Editing an antibody against a DUF6879 protein

The target is a DUF6879 domain-containing protein from Amycolatopsis alba: MAGESLGLDAYYEDFRSRFRDIEERDCWKLERGQSFREKDSPSWEAFVKGDWNQALRLISERRESLTEYYGRAAGNGVHLYRVRVVAEPISAYLQWELNSLLQRSECGERIRVVGLDDVAGFERNGELPEIVTLGTKAVYQVVYSRTGLAEGAVRSLKADDVDRWYELISSLYENGEEIAEFVERKGVSLRQSSA

The starting design is an antibody Fv with these heavy and light chains: VH: EVQLQQSGTVLARPGASVKMSCEASGYTFTGRIAHWLKKRPGQGLEWIGTIMMWWDAISYNQRFKGKAKLTAVTSTSTAYMELSSLTNEDSAVYYCTRKNWLIGSAFNLDYWGQGTTLTVSS VL: DIQMTQTTSSLSASLGDRVTISCRASQDVGNKVTWYQQKPDGTVKLLIYYASKLLSGVPSRFSGSGSGTDYSLTISNLEQEDVANYFCQQFHLSSLTFGGGTKLEIK

Co-folded model of the target and the binder:
């Protein structure tokens, strides 16, 4: 996707500003990567150290703030949708992330899971990127370093780009599995014993 | 105001092929997903397949794999369906439909073409 | 293949009546059911999506309900313009199948 490159702080500020102005279509996220580094996440840091009980506790400690965030968005008539692509076998990162995402779903984010077979027809030219659409006006491709750190985004304001990505993400969402059902069906848990 | 204009009536002989078209105008919110449906007298609608033009992604009803071929020209927002090895069972009205992009499902068929009648006779 | 069955093929009712049109899926479709109105001139309009959500601009006398395998469309206070064929459609797992339709006529 061609567009304007934004550094990470510029991306967050641009997103926040435009998010307040959403009139239609809500916010839609495609999350394709199977592992990322979560700078500024104490829960993720506990996970990488192998302290799974602490990772889960730190996830739960954010419930109140997440409930307020999604509740405020819904009060303004804006909903946040996420399609999470999950490859099998489920990565260690995703075992952690799915617990975090399940809580986000309980707090108001609309999250569905799709598998590799569901995206294969769209990946003939390579893996799908990390995408966020804001209403009808903006789409971002989030840029990650080789080590999985978010570095910024490429933003497009072209209606055709926004529409094209919204079409893909919303179509995948409709055929996706609710995250709570997916987690239950797969028995996703942190299996590592406390030391 | 999306309008879908389908190509005209086709008379064909068994064993032939036919290609029909569906052109959309009024592009404000409509994506480039086209669905094709078959309607025979006394029978319900059958879904033939779906093409997502921007993504060149095609899904077929298994019963129509090998019978139908979906293509599109994105620049003109025109979807095409080719039916091959025609038999009397292919005599039907064929509809092109598109989704309403204001609501969140790719499979809500909000805009309908007028239909293309195909008659296959020996 | 998910079958959608509308056992009533035609229905007659009086102006002002409340009518209910039923649609049964052969398996749970997760409320992924859409209702359409086809007028006698052949035009088709979407009325209800996700089993119960009314499309903007559709009169409030139309409503949808149901879950699992059993779904229905209700028209309250029937009007002459409601003479049409009504059919359901499911879209679970990107598979589209349709009910055979119920033709509604005014006595």
């Amino acid at each position: 996707m061609a567009g304007e490159s934004l550094g990470l702080d510029a991306y967050y500020e641009d997103f926040r500003s435009r998010f307040r102005d959403i009139e239609e279509r809500d916010c839609w996220k495609l999350e394709r990567g199977q592992s990322f580094r979560e700078k500024d996440s104490p829960s993720w840091e506990a996970f990488v150290k192998g302290d799974w009980n602490q990772a889960l506790r730190l996830i739960s400690e954010r419930r109140e703030s997440l409930t307020e965030y999604y509740g405020r968005a819904a009060g303004n008539g804006v909903h946040l949708y996420r399609v999470r692509v999950v490859a099998e076998p489920i990565s260690a990162y995703l075992q952690w992330e799915l617990n975090s995402l399940l809580q986000r779903s309980e707090c108001g984010e609309r999250i569905r899971v799709v598998g590799l077979d569901d995206v294969a027809g769209f990946e003939r030219n390579g893996e799908l990127p990390e995408i966020v659409t804001l209403g009808t006006k903006a789409v971002y491709q989030v840029v990650y370093s080789r080590t999985g750190l978010a570095e910024g985004a490429v933003r497009s304001l072209k209606a055709d780009d926004v529409d094209r990505w919204y079409e893909l993400i919303s179509s995948l969402y409709e055929n996706g599995e609710e995250i709570a059902e997916f987690v239950e069906r797969k028995g996703v848990s942190l299996r590592q014993s406390s030391a | 105001e999306v309008q879908l204009q389908q190509s005209g009536t086709v008379l064909a002989r068994p064993g032939a092929s036919v290609k029909m078209s569906c052109e959309a105008s009024g592009y404000t919110f409509t994506g480039r997903i086209a669905h094709w449906l078959k309607k025979r007298p006394g029978q319900g609608l059958e879904w033939i397949g779906t093409i997502m033009m921007w993504w060149d992604a095609i899904s077929y009803n298994q019963r129509f794999k090998g019978k139908a071929k979906l293509t599109a020209v994105t620049s003109t927002s025109t979807a095409y369906m080719e039916l091959s090895s025609l038999t009397n069972e292919d005599s039907a009205v064929y509809y092109c439909t598109r989704k309403n992009w204001l609501i969140g499902s790719a499979f809500n068929l909000d805009y309908w073409g007028q239909g293309t009648t195909l008659t296959v006779s020996s | 293949d998910i079958q959608m069955t509308q056992t009533t093929s035609s229905l007659s009712a009086s102006l002002g009546d409340r009518v209910t049109i039923s649609c049964r899926a052969s398996q749970d479709v997760g409320n992924k059911v859409t209702w359409y109105q086809q007028k006698p001139d052949g035009t088709v309009k979407l009325l209800i999506y996700y089993a119960s959500k009314l499309l903007s601009g559709v009169p409030s006398r139309f409503s949808g309900s149901g879950s699992g395998t059993d779904y229905s469309l209700t028209i309250s206070n029937l009007e002459q313009e409601d003479v049409a064929n009504y059919f359901c459609q499911q879209f679970h797992l990107s598979s589209l199948t349709f009910g055979g339709g119920t033709k509604l006529e005014i006595k």

The site centres on a helical stretch of the target from D163 to N175, with F122 alongside. Initially, heavy-chain M52, W55 and A57 gather around target F122, heavy-chain W54 lies against target D163, R164 and E167, and the light chain meets target E174 and N175. Numbering is sequential along each chain, not by an antibody convention. All structures and binding outcomes here are computed predictions, and none has been measured.

The first mutant combines heavy-chain W55→D and G104→H. W55 lies against target F122, R164, W165 and L168 and hydrogen-bonds to the R164 backbone, while G104 grazes target E174. Predicted affinity is far lower than for the starting design, and no reliable binding mode emerges. A small, charged aspartate probably cannot cover the largely hydrophobic patch as tryptophan does, though the histidine may also contribute.

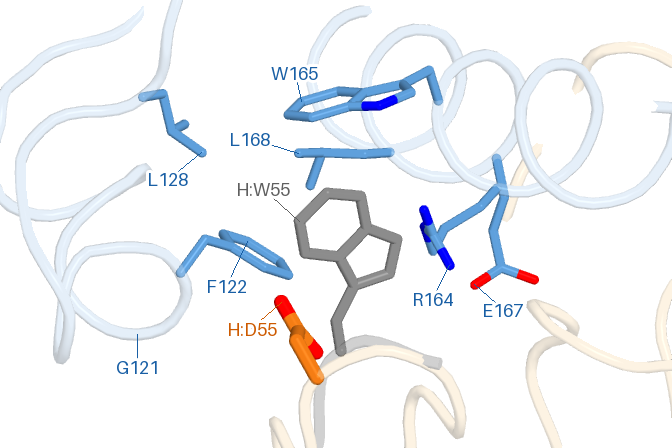
Heavy-chain W55→D, laid onto the earlier pose near target F122, R164, W165 and L168, with the old side chain gray, the new one orange and target residues blue. Here and below, any dashes link polar atoms that lie close in one sampled model; only those that persist from model to model count as bonds in the text.

Next come heavy-chain W54→Y, A57→V and I58→P. W54 touches target D163, R164 and E167, A57 touches target F122, and I58 has no steady contact. Predicted affinity is higher, making this the best design so far, and all three edits carry forward. Y54 rests against R164, V57 reaches target G121 as well as F122, and P58 remains off the interface. Heavy-chain M52 gains target S171, while heavy-chain S105 and A106 loosen their contacts. Valine's extra nonpolar surface may help, but the edits cannot be credited separately.

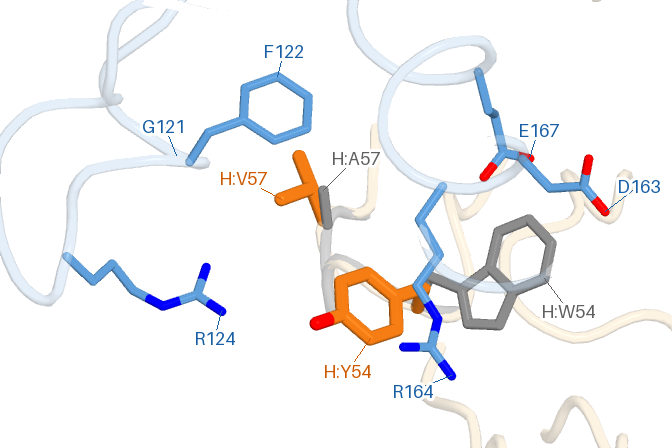
Heavy-chain W54→Y and A57→V near target G121, F122, D163, R164 and E167.

Another mutant pairs heavy-chain V57→A and S105→V with light-chain F91→L. V57 covers target G121 and F122, and the other two residues only brush target E174. This gives far lower predicted affinity and no trustworthy model of the complex. The starting design docks with alanine at 57, so that reversion alone is an unconvincing explanation, and the edits near E174 may matter too.

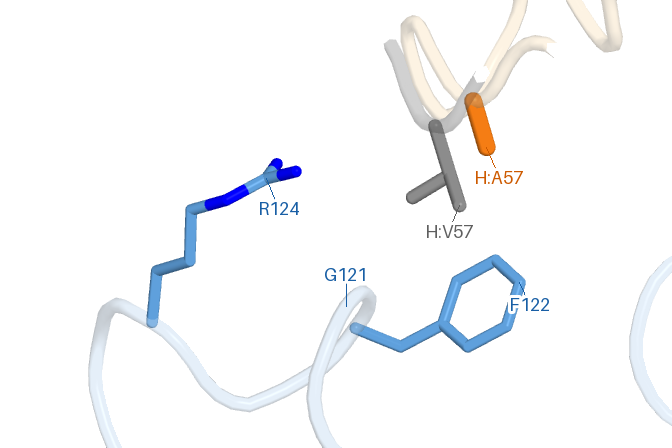
Heavy-chain V57→A beside target G121, F122 and R124.

Heavy-chain Y54→I, V57→R and L102→Y replace the tyrosine against target R164, the valine against target G121 and F122, and a leucine without steady contacts. Predicted affinity falls far lower, and the antibody cannot be placed with confidence. Plausible costs include losing the ring at 54 and putting a positive charge beside F122 and the nearby target R124.

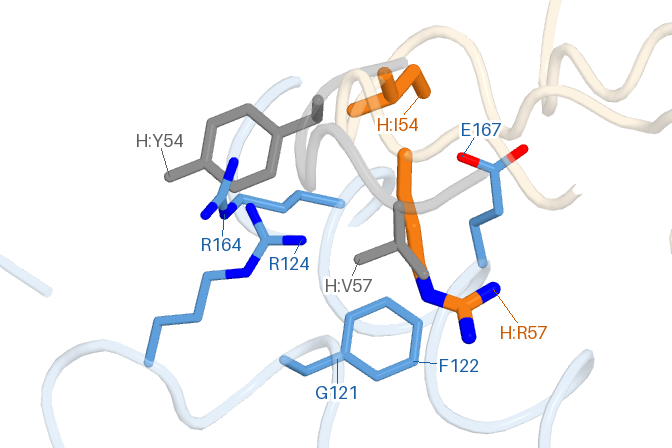
Heavy-chain V57→R and Y54→I near target F122, R124, R164 and E167.

In the mutant with heavy-chain G31→E and V57→M, the old glycine has no steady contact and the old valine touches target G121 and F122. Predicted affinity is far lower, with the docking uncertain. Methionine keeps position 57 hydrophobic but may fit poorly, and replacing glycine could strain the first heavy-chain loop.

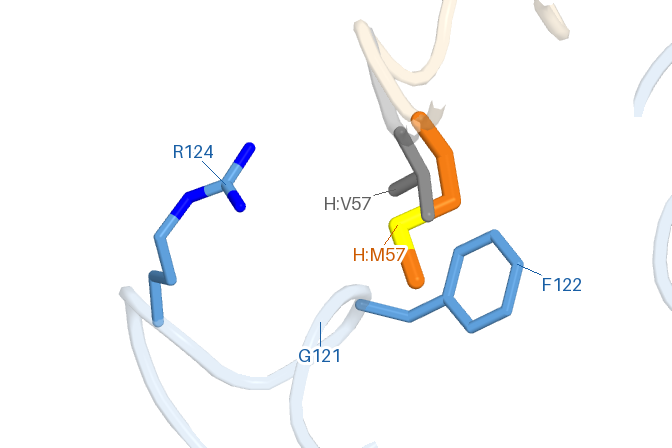
Heavy-chain V57→M beside target G121, F122 and R124.

Heavy-chain R32→P and V57→I alter an arginine now salt-bridged to target D163 and the valine at target G121 and F122. The result is far lower predicted affinity, without a dependable pose. Proline has neither a positive charge nor a backbone NH, so it looks the more disruptive edit, although isoleucine is not cleared.

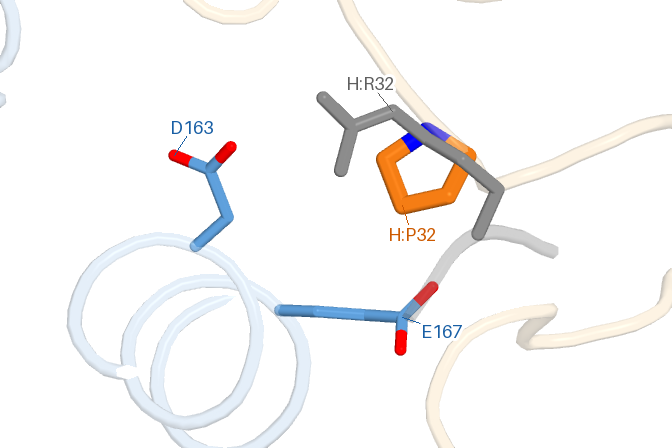
Heavy-chain R32→P near target D163 and E167.

The following mutant carries heavy-chain W101→R and A106→L. W101 lies against target R25 and D163, and A106 only skims target S171. Predicted affinity is far higher, and both edits join the best design so far. R101 forms a salt bridge with D163 and a backbone hydrogen bond to R25, while L106 settles against target E167, S170 and S171. Charge pairing and fuller coverage of the helix probably outweigh the like charge of R25 and a lost hydrogen bond from light-chain Y50 to target E174.

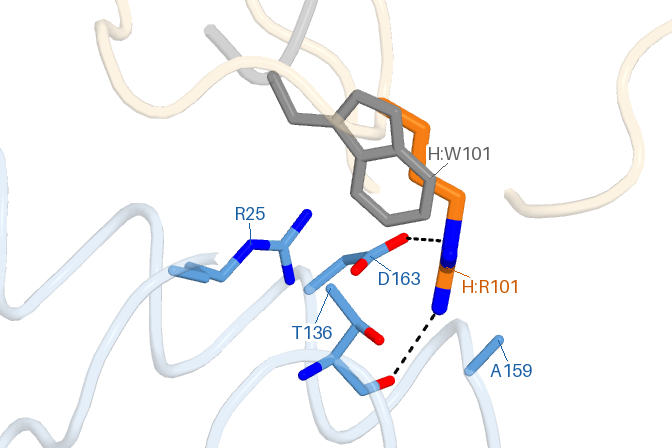
Heavy-chain W101→R among target R25, T136, A159 and D163.

Heavy-chain I33→H comes with W55→E. I33 leans on target E167, while W55 holds its patch of target F122, R164, W165 and L168 and also makes a backbone hydrogen bond to target R124. Predicted affinity is far lower, and no convincing complex forms in the model. Both acidic replacements for W55 have now fared badly, suggesting that this spot favors a broad nonpolar side chain despite the arginines nearby. Neither was tested alone.

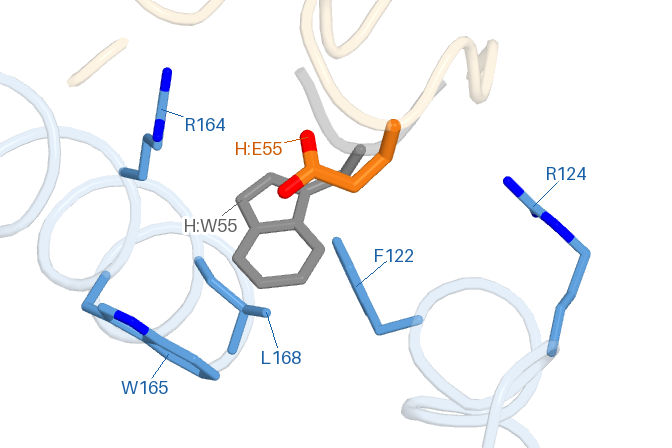
Heavy-chain W55→E, laid onto the earlier pose near target F122, R124, R164, W165 and L168.

Heavy-chain I33→H is also paired with M52→H. Both old residues touch target E167, and M52 extends to target F122, L168 and S171. The mutant has far lower predicted affinity and no well-defined pose. Rigid, polar rings may be poor substitutes for these hydrophobic side chains. Because I33→H appears in the previous mutant too, it could account for both losses.

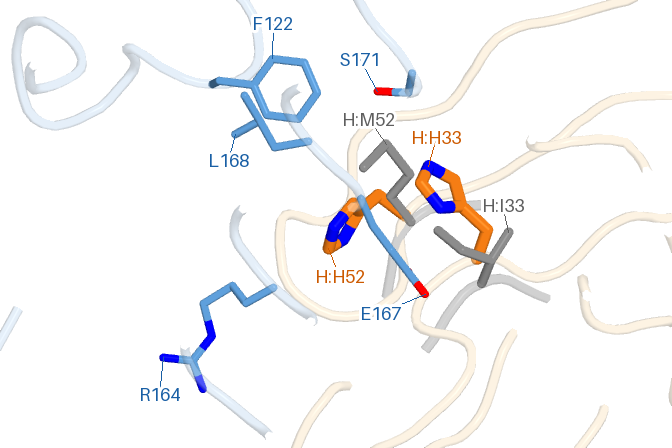
Heavy-chain M52→H and I33→H near target F122, E167, L168 and S171.

Heavy-chain T30→K and F107→D change residues at the fringe, with T30 grazing target D160 and R164 and F107 grazing target E174. Predicted affinity comes out far lower. Neither new residue makes a steady contact, heavy-chain L106 loses target E167 and S171, and light-chain K32 loses its salt bridge with E174. An aspartate near E174 may repel it and shift the loop, showing how a peripheral edit could disturb its neighbours.

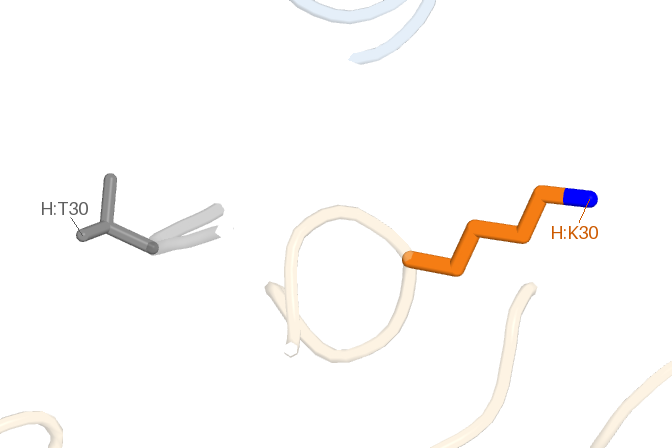
Heavy-chain T30→K, with the old binder laid onto the new pose and no target residue close enough to draw.

A further mutant combines heavy-chain L106→V with light-chain K32→H and H92→K. L106 covers target E167, S170 and S171, K32 pairs with target E174 while sitting near the like-charged target R112, and H92 brushes E174. Predicted affinity is far lower. V106 only skims the helix, and neither new light-chain residue holds a contact. The shorter side chain and missing salt bridge probably cost more than is recovered by new contacts from heavy-chain T30, R32 and F107.

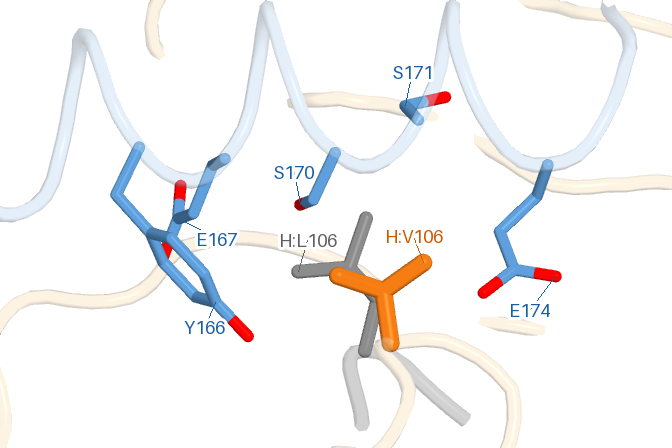
Heavy-chain L106→V beside target E167, S170, S171 and E174.

With heavy-chain F29→W and V57→P, the edits fall on a phenylalanine without steady target contact and the valine against target G121 and F122. Predicted affinity drops far lower, leaving the pose unresolved. Proline at 57, next to heavy-chain P58, may distort the loop that presents heavy-chain W55, or the larger ring at 29 may crowd the antibody itself.

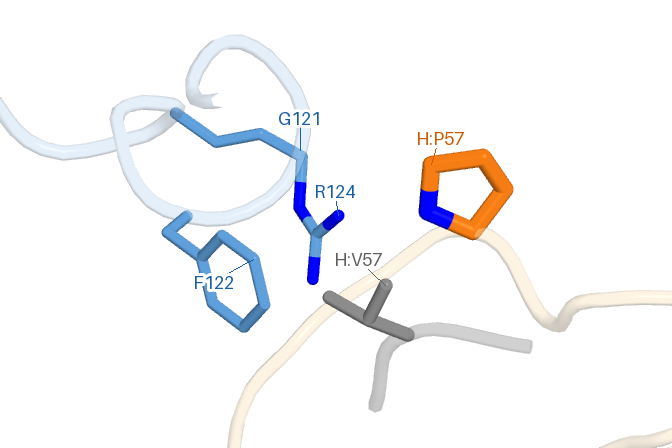
Heavy-chain V57→P, laid onto the earlier pose near target G121, F122 and R124.

Heavy-chain Y54→N and light-chain K32→W replace the ring against target R164 and the lysine paired with target E174. For this mutant, predicted affinity is far lower. N54 hydrogen-bonds to target E167 and, through its backbone, to R164, but W32 finds no steady partner. Heavy-chain V57, R101 and L106 each lose some packing, although L106 gains a backbone hydrogen bond to E174. The new hydrogen bonds apparently do not compensate for the lost ring and salt bridge.

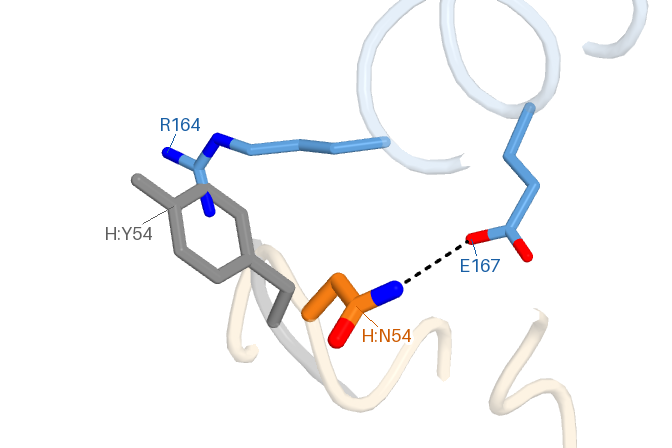
Heavy-chain Y54→N near target R164 and E167.

Heavy-chain L102→F, L106→T and F107→L all lie in the third heavy-chain loop. L102 grazes target E24, R25 and T136, L106 covers target E167, S170 and S171, and F107 brushes target E174. Predicted affinity is lower. F102 just reaches E24, T106 just reaches S170, and L107 has no steady contact. Like valine, threonine at 106 seems too short to span the helix surface.

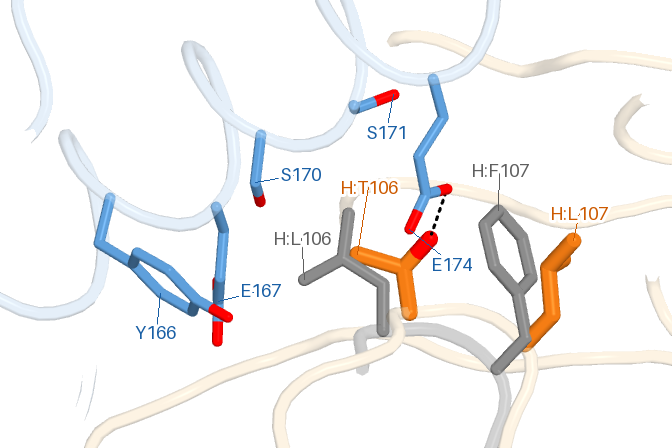
Heavy-chain L106→T and F107→L near target E167, S170, S171 and E174.

Heavy-chain F29→S and L102→I change a residue without steady contacts and the leucine that grazes target E24, R25 and T136. Predicted affinity is far higher, so this becomes the best design so far, carrying both edits. I102 sits firmly against E24 and T136. S29 stays off the target, but heavy-chain Y54 gains packing and a hydrogen bond with target D160, and heavy-chain R32 gains a backbone hydrogen bond to target E167. Heavy-chain D56 and V57 lose target R124 and G121, respectively. Isoleucine's branching may fit better, and serine may let neighbouring loops resettle, but their shares are unknown.

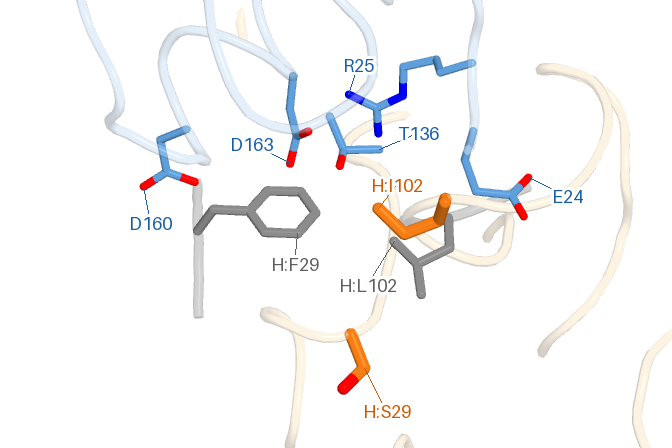
Heavy-chain L102→I and F29→S near target E24, R25, T136, D160 and D163.

Heavy-chain V57→L and light-chain H92→Q alter the valine against target F122 and a histidine that brushes target E174. Predicted affinity is essentially unchanged, and the edits are not kept. L57 reaches target G121 as well as F122, while Q92 makes no steady contact. Light-chain K32 and Y50 gain hydrogen bonds to E174, but heavy-chain I102 and L106 lose some packing, so the changes may cancel. Position 57 evidently has room for leucine.

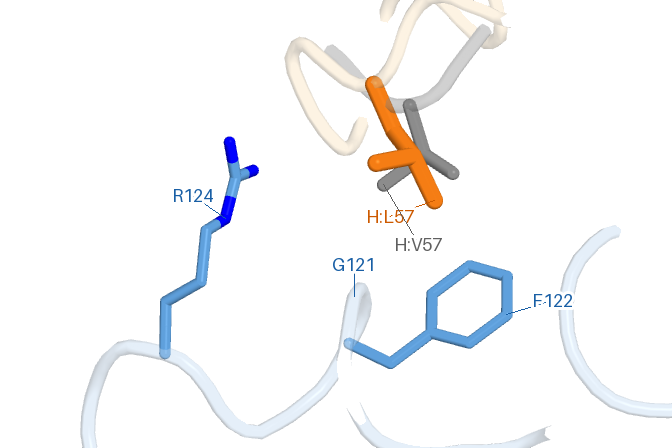
Heavy-chain V57→L beside target G121, F122 and R124.

Heavy-chain Y54→D and V57→T are combined with light-chain F91→H. Y54 now spans target D160, D163, R164 and E167, V57 touches target F122, and F91 rests against target E174. Predicted affinity is far lower. D54 retains R164 but sits near the like-charged E167, T57 still touches F122, and both H91 and light-chain K32 loosen their packing against E174. Trading a broad ring for a negative charge among acidic residues is a likely cause.

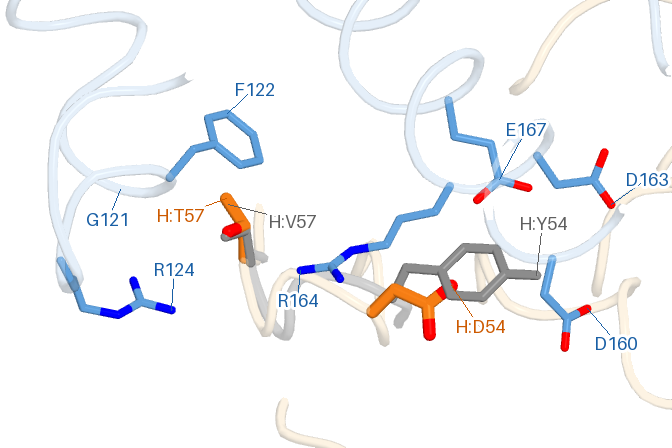
Heavy-chain Y54→D and V57→T near target F122, D160, D163, R164 and E167.

The best design overall carries heavy-chain F29→S, W54→Y, A57→V, I58→P, W101→R, L102→I and A106→L, with the light chain unchanged. It has a confidently modelled interface and far higher predicted affinity than the start: VH: EVQLQQSGTVLARPGASVKMSCEASGYTSTGRIAHWLKKRPGQGLEWIGTIMMYWDVPSYNQRFKGKAKLTAVTSTSTAYMELSSLTNEDSAVYYCTRKNRIIGSLFNLDYWGQGTTLTVSS VL: DIQMTQTTSSLSASLGDRVTISCRASQDVGNKVTWYQQKPDGTVKLLIYYASKLLSGVPSRFSGSGSGTDYSLTISNLEQEDVANYFCQQFHLSSLTFGGGTKLEIK

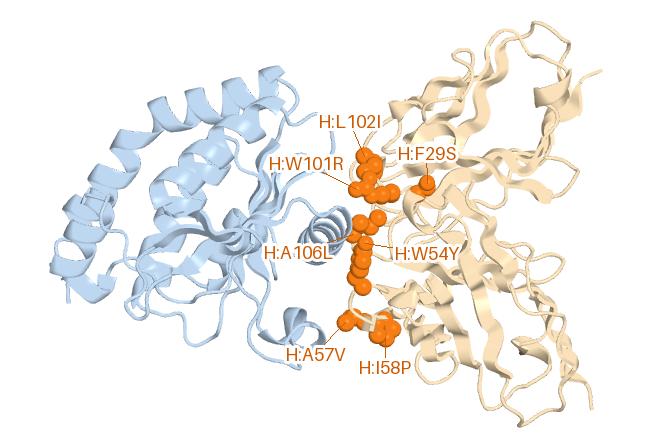
The whole final complex, with the target pale blue, the binder pale orange and side chains that differ from the start as orange spheres.

For this target, the predictions favor nonpolar cover over F122, W165 and L168, supplied by heavy-chain W55 with help from M52 and a modest aliphatic residue at 57. They favor an aromatic ring at heavy-chain 54 across target D160 to E167, isoleucine at heavy-chain 33 against target E167, isoleucine at heavy-chain 102 against target E24 and T136, and leucine's reach at heavy-chain 106 over target S170 and S171. The acidic residues suit positive partners: heavy-chain R32 for target D160, heavy-chain R101 for target D163, and light-chain K32 for target E174, supported by light-chain F91, L93 and S94 around E174 and N175.

The predictions disfavor acidic residues at heavy-chain 54, 55 or 107, histidine at heavy-chain 33 or 52, proline at heavy-chain 32 or 57, shorter side chains at heavy-chain 106, and loss of the light-chain K32 charge. Because every mutant combines edits, these preferences remain inferences about individual positions.